Nanobody variants against a putative pre-16S rRNA nuclease

The nanobody covered a mostly helical surface of a putative pre-16S rRNA nuclease from Chloroflexota. A helix near the target's C-terminus offered a strip of hydrophobic side chains, bordered by a second helix, short stretches of strand and loops carrying charged residues.

Target sequence: MSGRILAVDPGEKRIGLAISDETACIANPLGVVTHTARDADAQTVAQIAAENQAARIIVGQALDASGEVGPAARKAQRFADALRLHTDLPVELWDESGSTKAAQSARREMGVSRKKRSGHLDDLAAAIILQTYLDAKHD

Starting nanobody: QLQLVESGGGLVQAGGSLRLSCTASGSLFLMGWFRQGPGKEREFVAVIIKSGTFTYYVDSVKGRFTISRDNAKNTLYLQMNSLKSEDTAVYYCAANNNYHVHDIEYWGKGTRVTVSS

Predicted structure:
């Protein structure tokens, strides 16, 4: 597989982006797009893909704890469909690693976790998605 | 019920080293460290995925801190070298079963690191 791969983490308020190198081996954070509307966001992401000479786009899909498609996965599917209307590049949904039904526990909430998130972390999340994809496709 | 238990915090002179550990009660895809300094918001420090093939550090700790994990022991480590006073913070172990580093599912109670000059 050759050519750069763009990864998309379609969040509620922000869309995280990451890009691979030309050999599709190493993922790097690329940036964050502020969410406005699904179709407008898809146009923006398609333009960014073209500007970065991406050969394909992957969209992160979070399955629920049972391994089923839940609300977050449906949002990712709708975003992928919107992308397909705005680019001829292949668009693939990529499942996050690691269902954890066996590891469930009470969430421990820290006091500032609901505050404004850094845009840096949104694109870091996209880079993690992309790296798991690259690792699964290589060797 | 997943639990994250940190250890290794303490008082150390500037220029010194500490090694933080976090033992998880189960297997986790993503593990990392955040910290909260006096009067500051919690900030990202470092992250590692289960395969170990991806790590990422905040710029202020690059070259000084090394994140690692031992999946057989469900234990995360942070080796902190060349410590500076600005590294003073409560350090929190963080974990997710997915890639969502911006929306952490599990947090430890934290371990305090104090760097004196």
């Amino acid at each position: 597989m050759s050519g750069r791969i763009l990864a998309v983490d379609p969040g509620e308020k922000r869309i995280g982006l990451a890009i691979s190198d030309e050999t599709a081996c190493i993922a790097n954070p690329l940036g964050v797009v502020t969410h406005t509307a699904r179709d407008a966001d898809a146009q923006t992401v398609a333009q960014i893909a073209a500007e970065n000479q991406a050969a394909r786009i992957i969209v992160g899909q979070a399955l629920d704890a049972s391994g089923e498609v839940g609300p977050a996965a449906r949002k990712a599917q709708r975003f992928a469909d919107a992308l397909r209307l705005h680019t001829d590049l292949p668009v693939e949904l990529w499942d996050e690693s690691g269902s954890t039904k066996a590891a469930q526990s009470a969430r421990r909430e820290m006091g500032v976790s609901r505050k404004k998130r850094s845009g840096h972390l949104d694109d870091l999340a996209a880079a993690i998605i992309l790296q798991t994809y690259l690792d699964a496709k290589h060797d | 019920q997943l639990q994250l238990v940190e250890s290794g915090g303490g008082l150390v002179q500037a220029g010194g080293s500490l090694r933080l550990s976090c033992t998880a009660s189960g297997s986790l895809f993503l593990m990392g460290w955040f910290r909260q300094g006096p009067g500051k918001e919690r900030e990202f420090v470092a992250v590692i995925i289960k395969s170990g093939t991806f790590t990422y550090y905040v710029d202020s700790v690059k070259g000084r801190f090394t994140i690692s994990r031992d999946n057989a022991k469900n234990t995360l480590y942070l080796q902190m070298n060349s410590l500076k006073s600005e590294d003073t913070a409560v350090y929190y172990c963080a974990a997710n079963n997915n890639y969502h580093v911006h929306d952490i599912e599990y947090w430890g109670k934290g371990t305090r690191v104090t760097v004196s000059s």

Residues were numbered sequentially along each chain, without an antibody numbering scheme. All structures were predicted by computer, and all outcomes were calculated from their interfaces rather than measured.

1. The modeled complex suggested that V101I/I104F loosened binding relative to the starting design. Binder Val101 had rested against target Leu124, Ala125 and Ile128, while binder Ile104 had no consistent partner. The variant could not be placed reliably on the target. Both side chains grew, so crowding was possible, but neither mutation could be blamed alone. The start remained the running best.

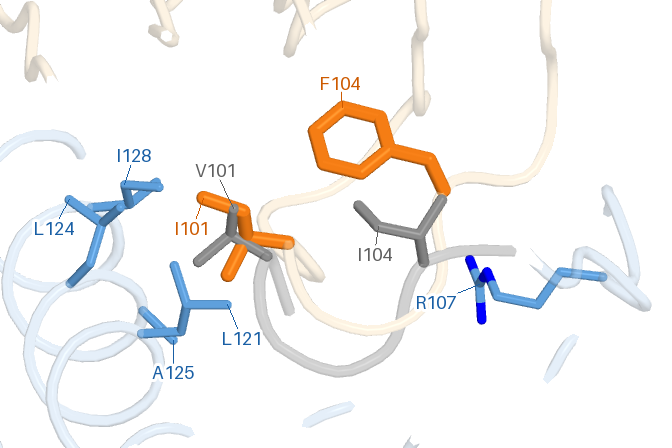
V101I/I104F with target Arg107, Leu121, Leu124, Ala125 and Ile128; in the close-ups, old side chains are gray, new ones orange and target residues blue. Throughout, dashed lines are the polar contacts of just the one model drawn; the text goes by what most predictions agree on, which may be fewer bonds.

2. With N97L/E105Y introduced, binding was predicted to stay about the same. Binder Asn97 had only grazed the target, whereas leucine lay against target Ala106, Arg107 and Met110; binder position 105 stayed peripheral. The nanobody shifted and gained other contacts, but its His102 left target Leu121 and its Asp103 lost a salt bridge to target Arg107. Gains and losses may have cancelled, and the pair was not kept.

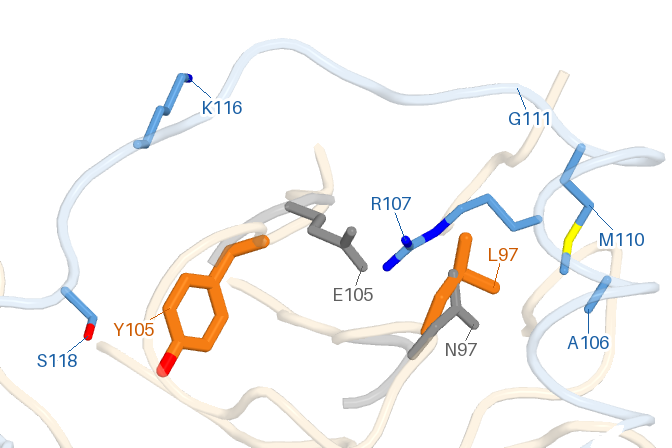
N97L/E105Y, with the old binder laid onto the new pose, near target Ala106, Arg107 and Met110.

3. My guess from the model was that Y99P strengthened binding. Proline retained the tyrosine's contacts with target Glu96, Ile128 and Ile129 but gave up Ala125, and the salt bridge from binder Asp103 to target Arg107 disappeared. These losses did not explain the gain; perhaps the proline ring held the loop in a suitable shape. This variant became the running best.

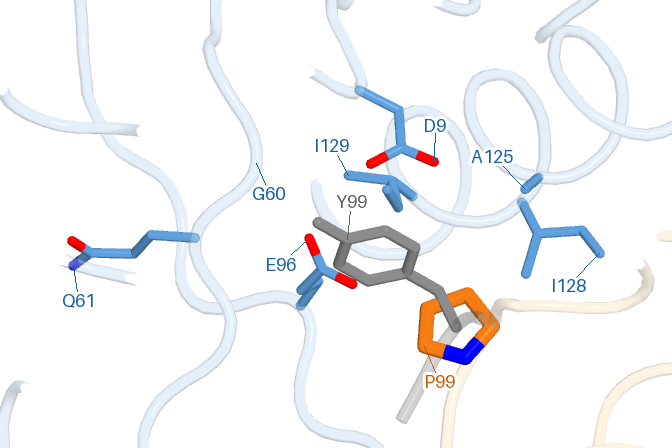
Y99P among target Glu96, Ala125, Ile128 and Ile129.

4. Modeling indicated that S51Y loosened binding compared with the running best. Binder Ser51 had brushed target Asp135, while tyrosine found no lasting contact. The nanobody moved, and its Thr53 stopped packing against that aspartate. The bulky ring seemed to disturb a neighbor while adding nothing, and serine stayed.

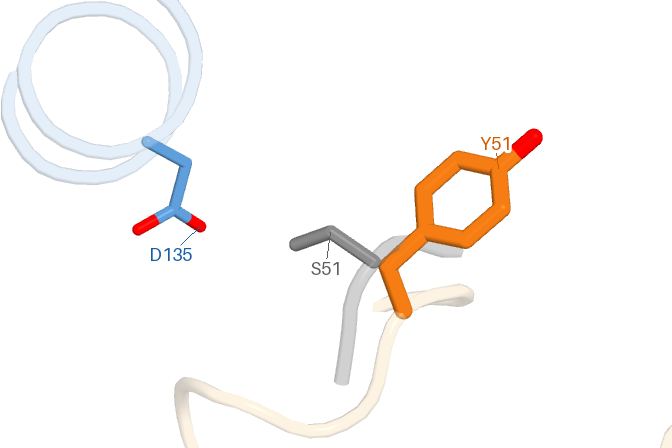
S51Y beside target Asp135.

5. When T53N was introduced, predicted binding weakened. Binder Thr53 had both hydrogen-bonded to target Asp135 and packed against it, but asparagine hardly reached it in a shifted pose. An amide can also donate hydrogen bonds, so the difficulty was probably geometric. The mutation was dropped.

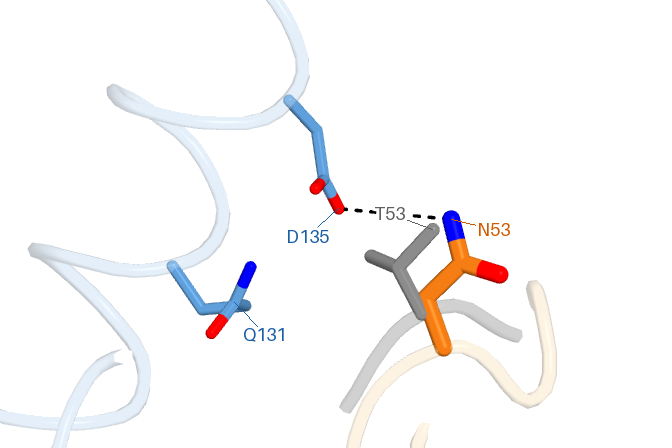
T53N near target Gln131 and Asp135.

6. My reading of the prediction was that T53K weakened binding. The pose changed, and lysine formed a salt bridge with target Asp139 in place of threonine's contacts with target Asp135. A charge pair on a long, flexible side chain apparently did not replace the short hydrogen-bonded link. Threonine was retained.

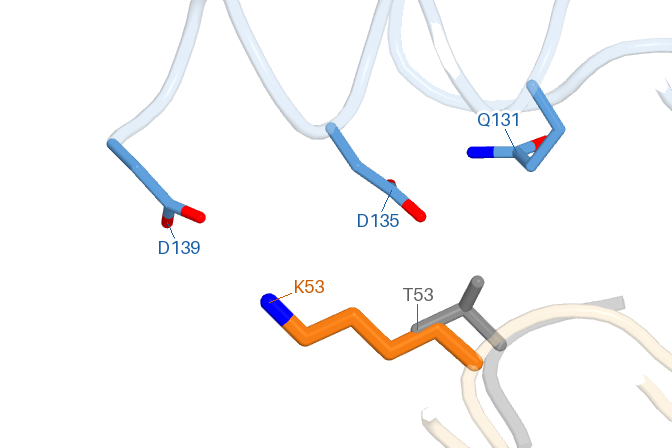
T53K with target Gln131, Asp135 and Asp139.

7. The modeled complex suggested that N98P greatly loosened binding. Binder Asn98 had made no stable contact with the target, yet proline left the nanobody without a dependable placement. Proline restricts backbone angles and lacks an amide hydrogen, which may have distorted the loop here despite suiting the adjacent position. The running best stood.

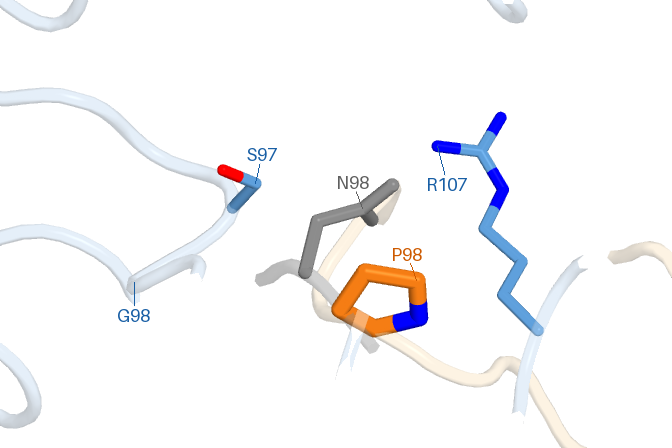
N98P near target Ser97, Gly98 and Arg107.

8. With N98R in the binder, computed binding stayed about level. Unlike asparagine, arginine just reached target Glu96. In the shifted pose, binder Asn97 met target Ala103, binder His102 hydrogen-bonded to target Asp122, and binder Tyr106 met target Met110. The added contacts brought no clear advantage, and the mutation was not carried forward.

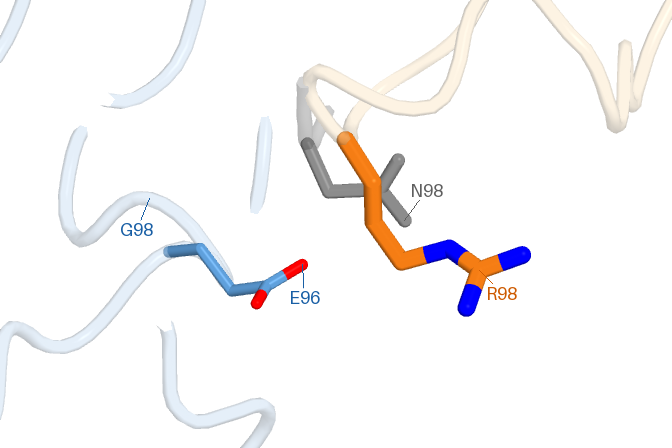
N98R beside target Glu96 and Gly98.

9. My guess, given the prediction, was that N98G strengthened binding. Glycine, like asparagine, had no regular partner on the target, but the pose adjusted and binder His100 gained a hydrogen bond to target Asp9. Glycine's backbone freedom may have let the loop settle more comfortably. N98G joined Y99P in the running best.

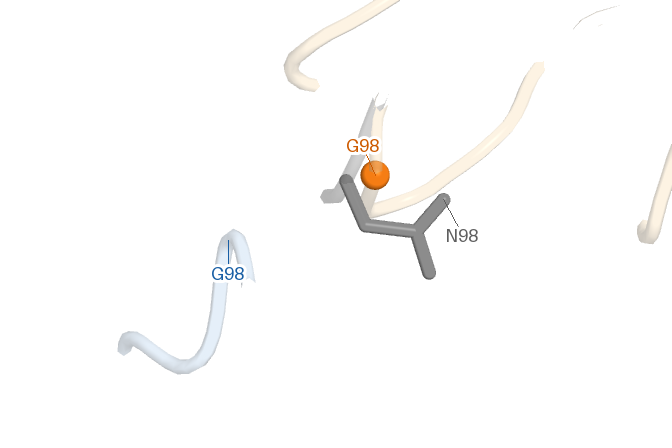
Binder N98G near the target's own Gly98.

10. The model indicated that T53L loosened binding sharply against the running best. Leucine only skimmed target Asp135, losing threonine's hydrogen bond and close packing. A larger, purely hydrocarbon side chain was probably a poor neighbor for a carboxylate. The variant was set aside.

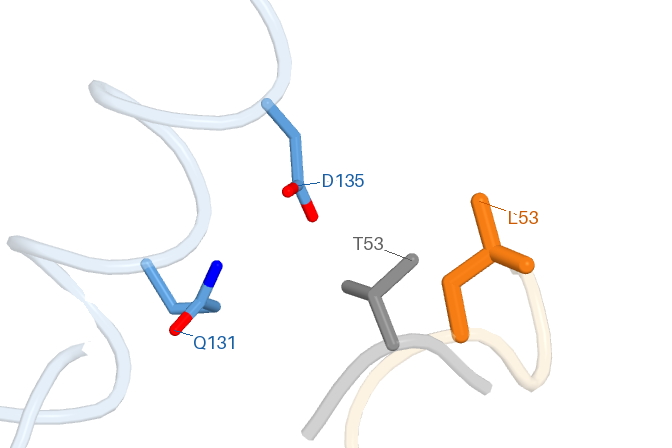
T53L with target Gln131 and Asp135.

11. Once T53S was introduced, binding was expected to remain much the same. Serine kept the hydrogen bond to target Asp135, although the pose moved and threonine's packing was lost. Together with the other substitutions here, this implied that the hydroxyl mattered more than the methyl group. The running best kept threonine.

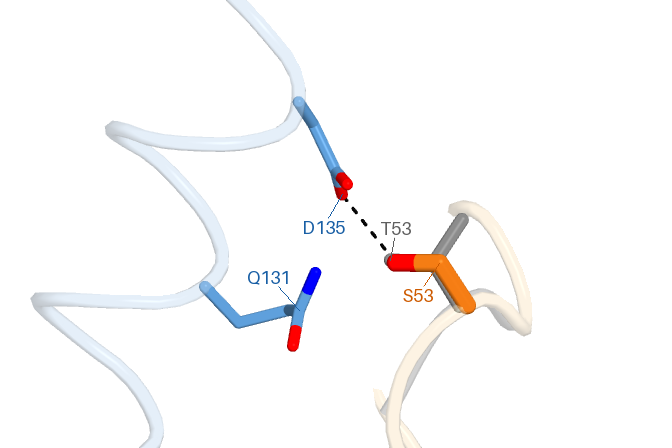
T53S beside target Gln131 and Asp135.

12. My reading of the model was that N97W/H102E strengthened binding. Tryptophan settled against target Ala103, which asparagine had only grazed. Glutamate preserved histidine's contact with target Leu121 but sat near the negative charges of target Asp9 and Asp122, and binder His100 lost its bond to Asp9. Tryptophan packing might have outweighed that repulsion, but neither mutation was tested alone. Both entered the running best.

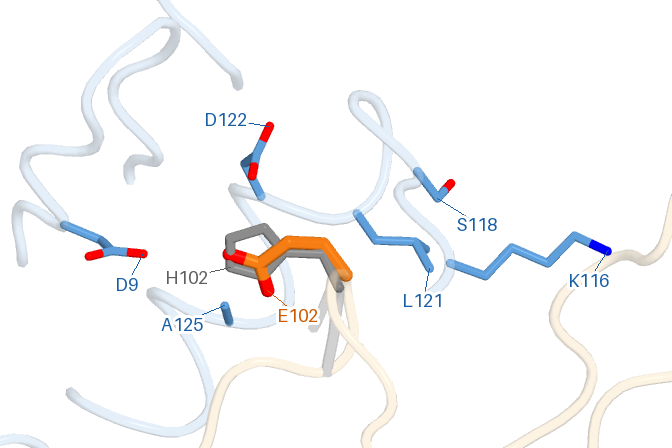
H102E among target Asp9, Leu121, Asp122 and Ala125.

13. The modeled complex pointed to much looser binding for S51Y/I104Y. Binder Tyr51, like serine, only brushed target Asp135, and binder Tyr104 lost isoleucine's faint contact with target Arg114. Binder His100 gained target Ala125, but binder Thr53, Phe54 and Val101 lost packing with target Asp135, Ala27 and Ile128, respectively. The Thr53 loss echoed S51Y alone, though each tyrosine's share remained unclear. Neither was kept.

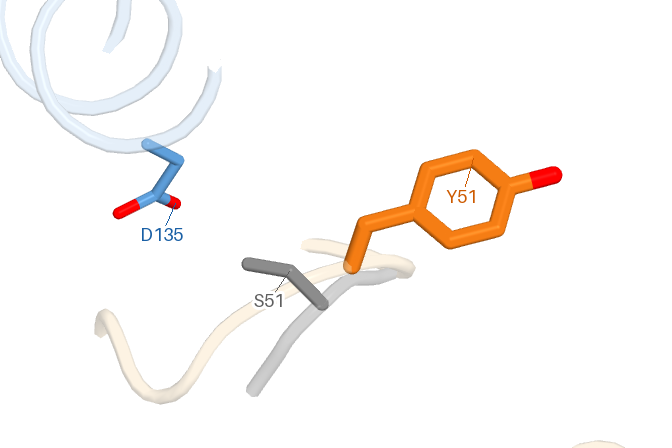
S51Y, one mutation of the pair, near target Asp135.

14. When E102I was introduced, computed binding weakened. Isoleucine lay against target Leu121 and Asp122 and removed the like-charge approach to target Asp9 and Asp122. That looked favorable, so the contacts did not account for the result. Glutamate stayed.

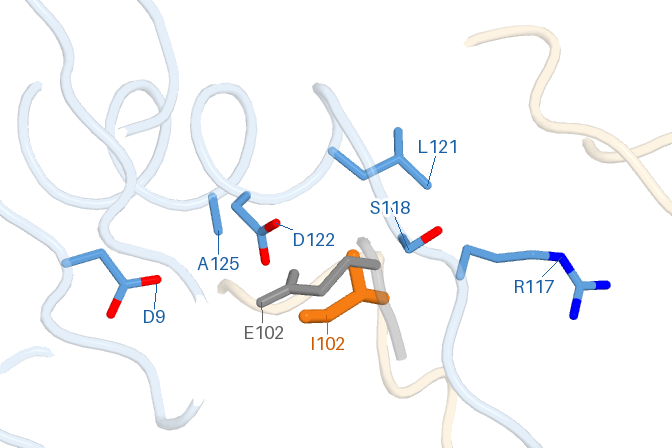
E102I with target Asp9, Leu121 and Asp122.

15. My guess from the calculation was that G98H weakened binding severely. Binder Gly98 had lightly touched target Ser97; histidine made no persistent contact, and binder Val101 came away from target Ile128. Replacing glycine may have reshaped the loop and so disturbed its fit along the hydrophobic strip. The running best was unchanged.

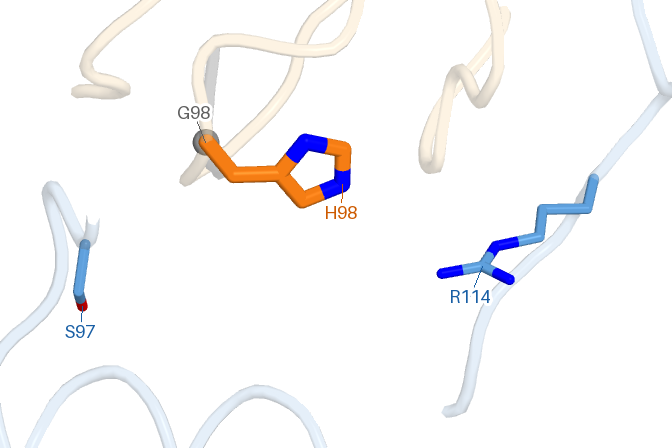
G98H near target Ser97 and Arg114.

16. Modeling suggested that G98S/E102W greatly loosened binding versus the running best. Tryptophan kept glutamate's contact with target Leu121 and spread onto target Arg117, Asp122 and Ala125. Serine lost glycine's light touch on target Ser97, and binder Phe54 left target Ala27. Reduced loop freedom or the larger ring could have been responsible, and both mutations were discarded.

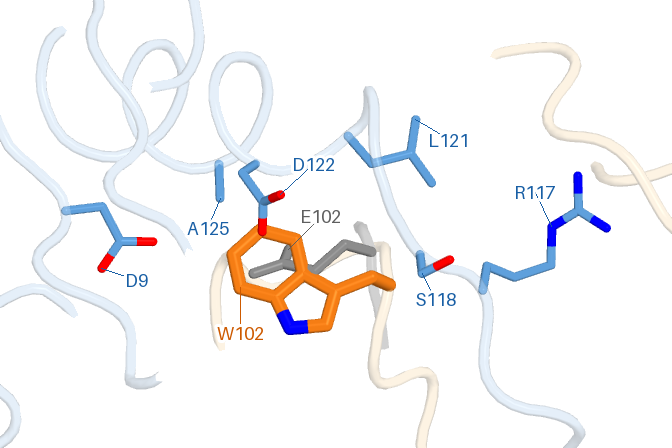
E102W among target Arg117, Leu121, Asp122 and Ala125.

The best design overall was variant 12, carrying N97W/N98G/Y99P/H102E. It was predicted to bind far better than the start, and its interface was modeled with confidence.

Final nanobody: QLQLVESGGGLVQAGGSLRLSCTASGSLFLMGWFRQGPGKEREFVAVIIKSGTFTYYVDSVKGRFTISRDNAKNTLYLQMNSLKSEDTAVYYCAANWGPHVEDIEYWGKGTRVTVSS

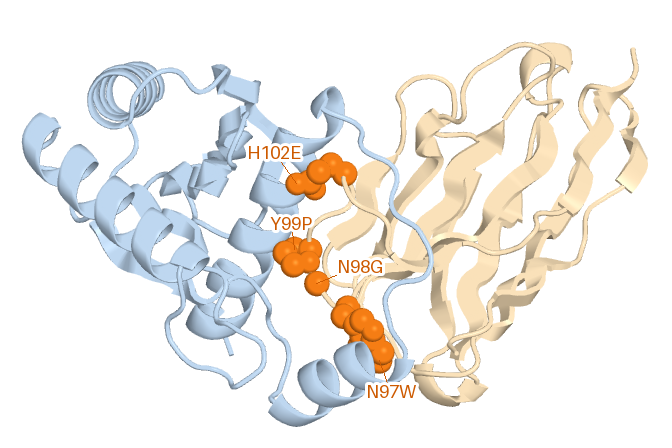
The final complex, with the target pale blue, the binder pale orange and the side chains that differ from the start as orange spheres.

The predictions favored a binder that covered the target's hydrophobic helix with aromatic and aliphatic side chains. Binder Phe29, Ile49, Phe54, Pro99 and Val101 gathered around target Ile128. Binder Phe44, Phe54, Tyr56 and Val101 covered target Leu124, and binder Phe34 and Phe44 met target Leu121. Most of these binder positions were never varied, so their roles rested on modeled contacts alone. At the polar rim, the predictions favored a small hydroxyl side chain, threonine or serine, at binder position 53 facing target Asp135. Binder His100 also hydrogen-bonded to target Glu96, and binder Glu105 formed a salt bridge with target Arg107.

In the binder's third loop, the models preferred glycine at 98 and proline at 99, probably for backbone shape, with Trp97 and Glu102 introduced as a pair. They disfavored tyrosine at 51; asparagine, lysine or leucine at 53; proline or histidine at 98; and isoleucine in place of Glu102. Aromatic residues at 104, isoleucine at 101, serine at 98 and tryptophan at 102 appeared only in double mutants that fared worse, so the case against each was less certain.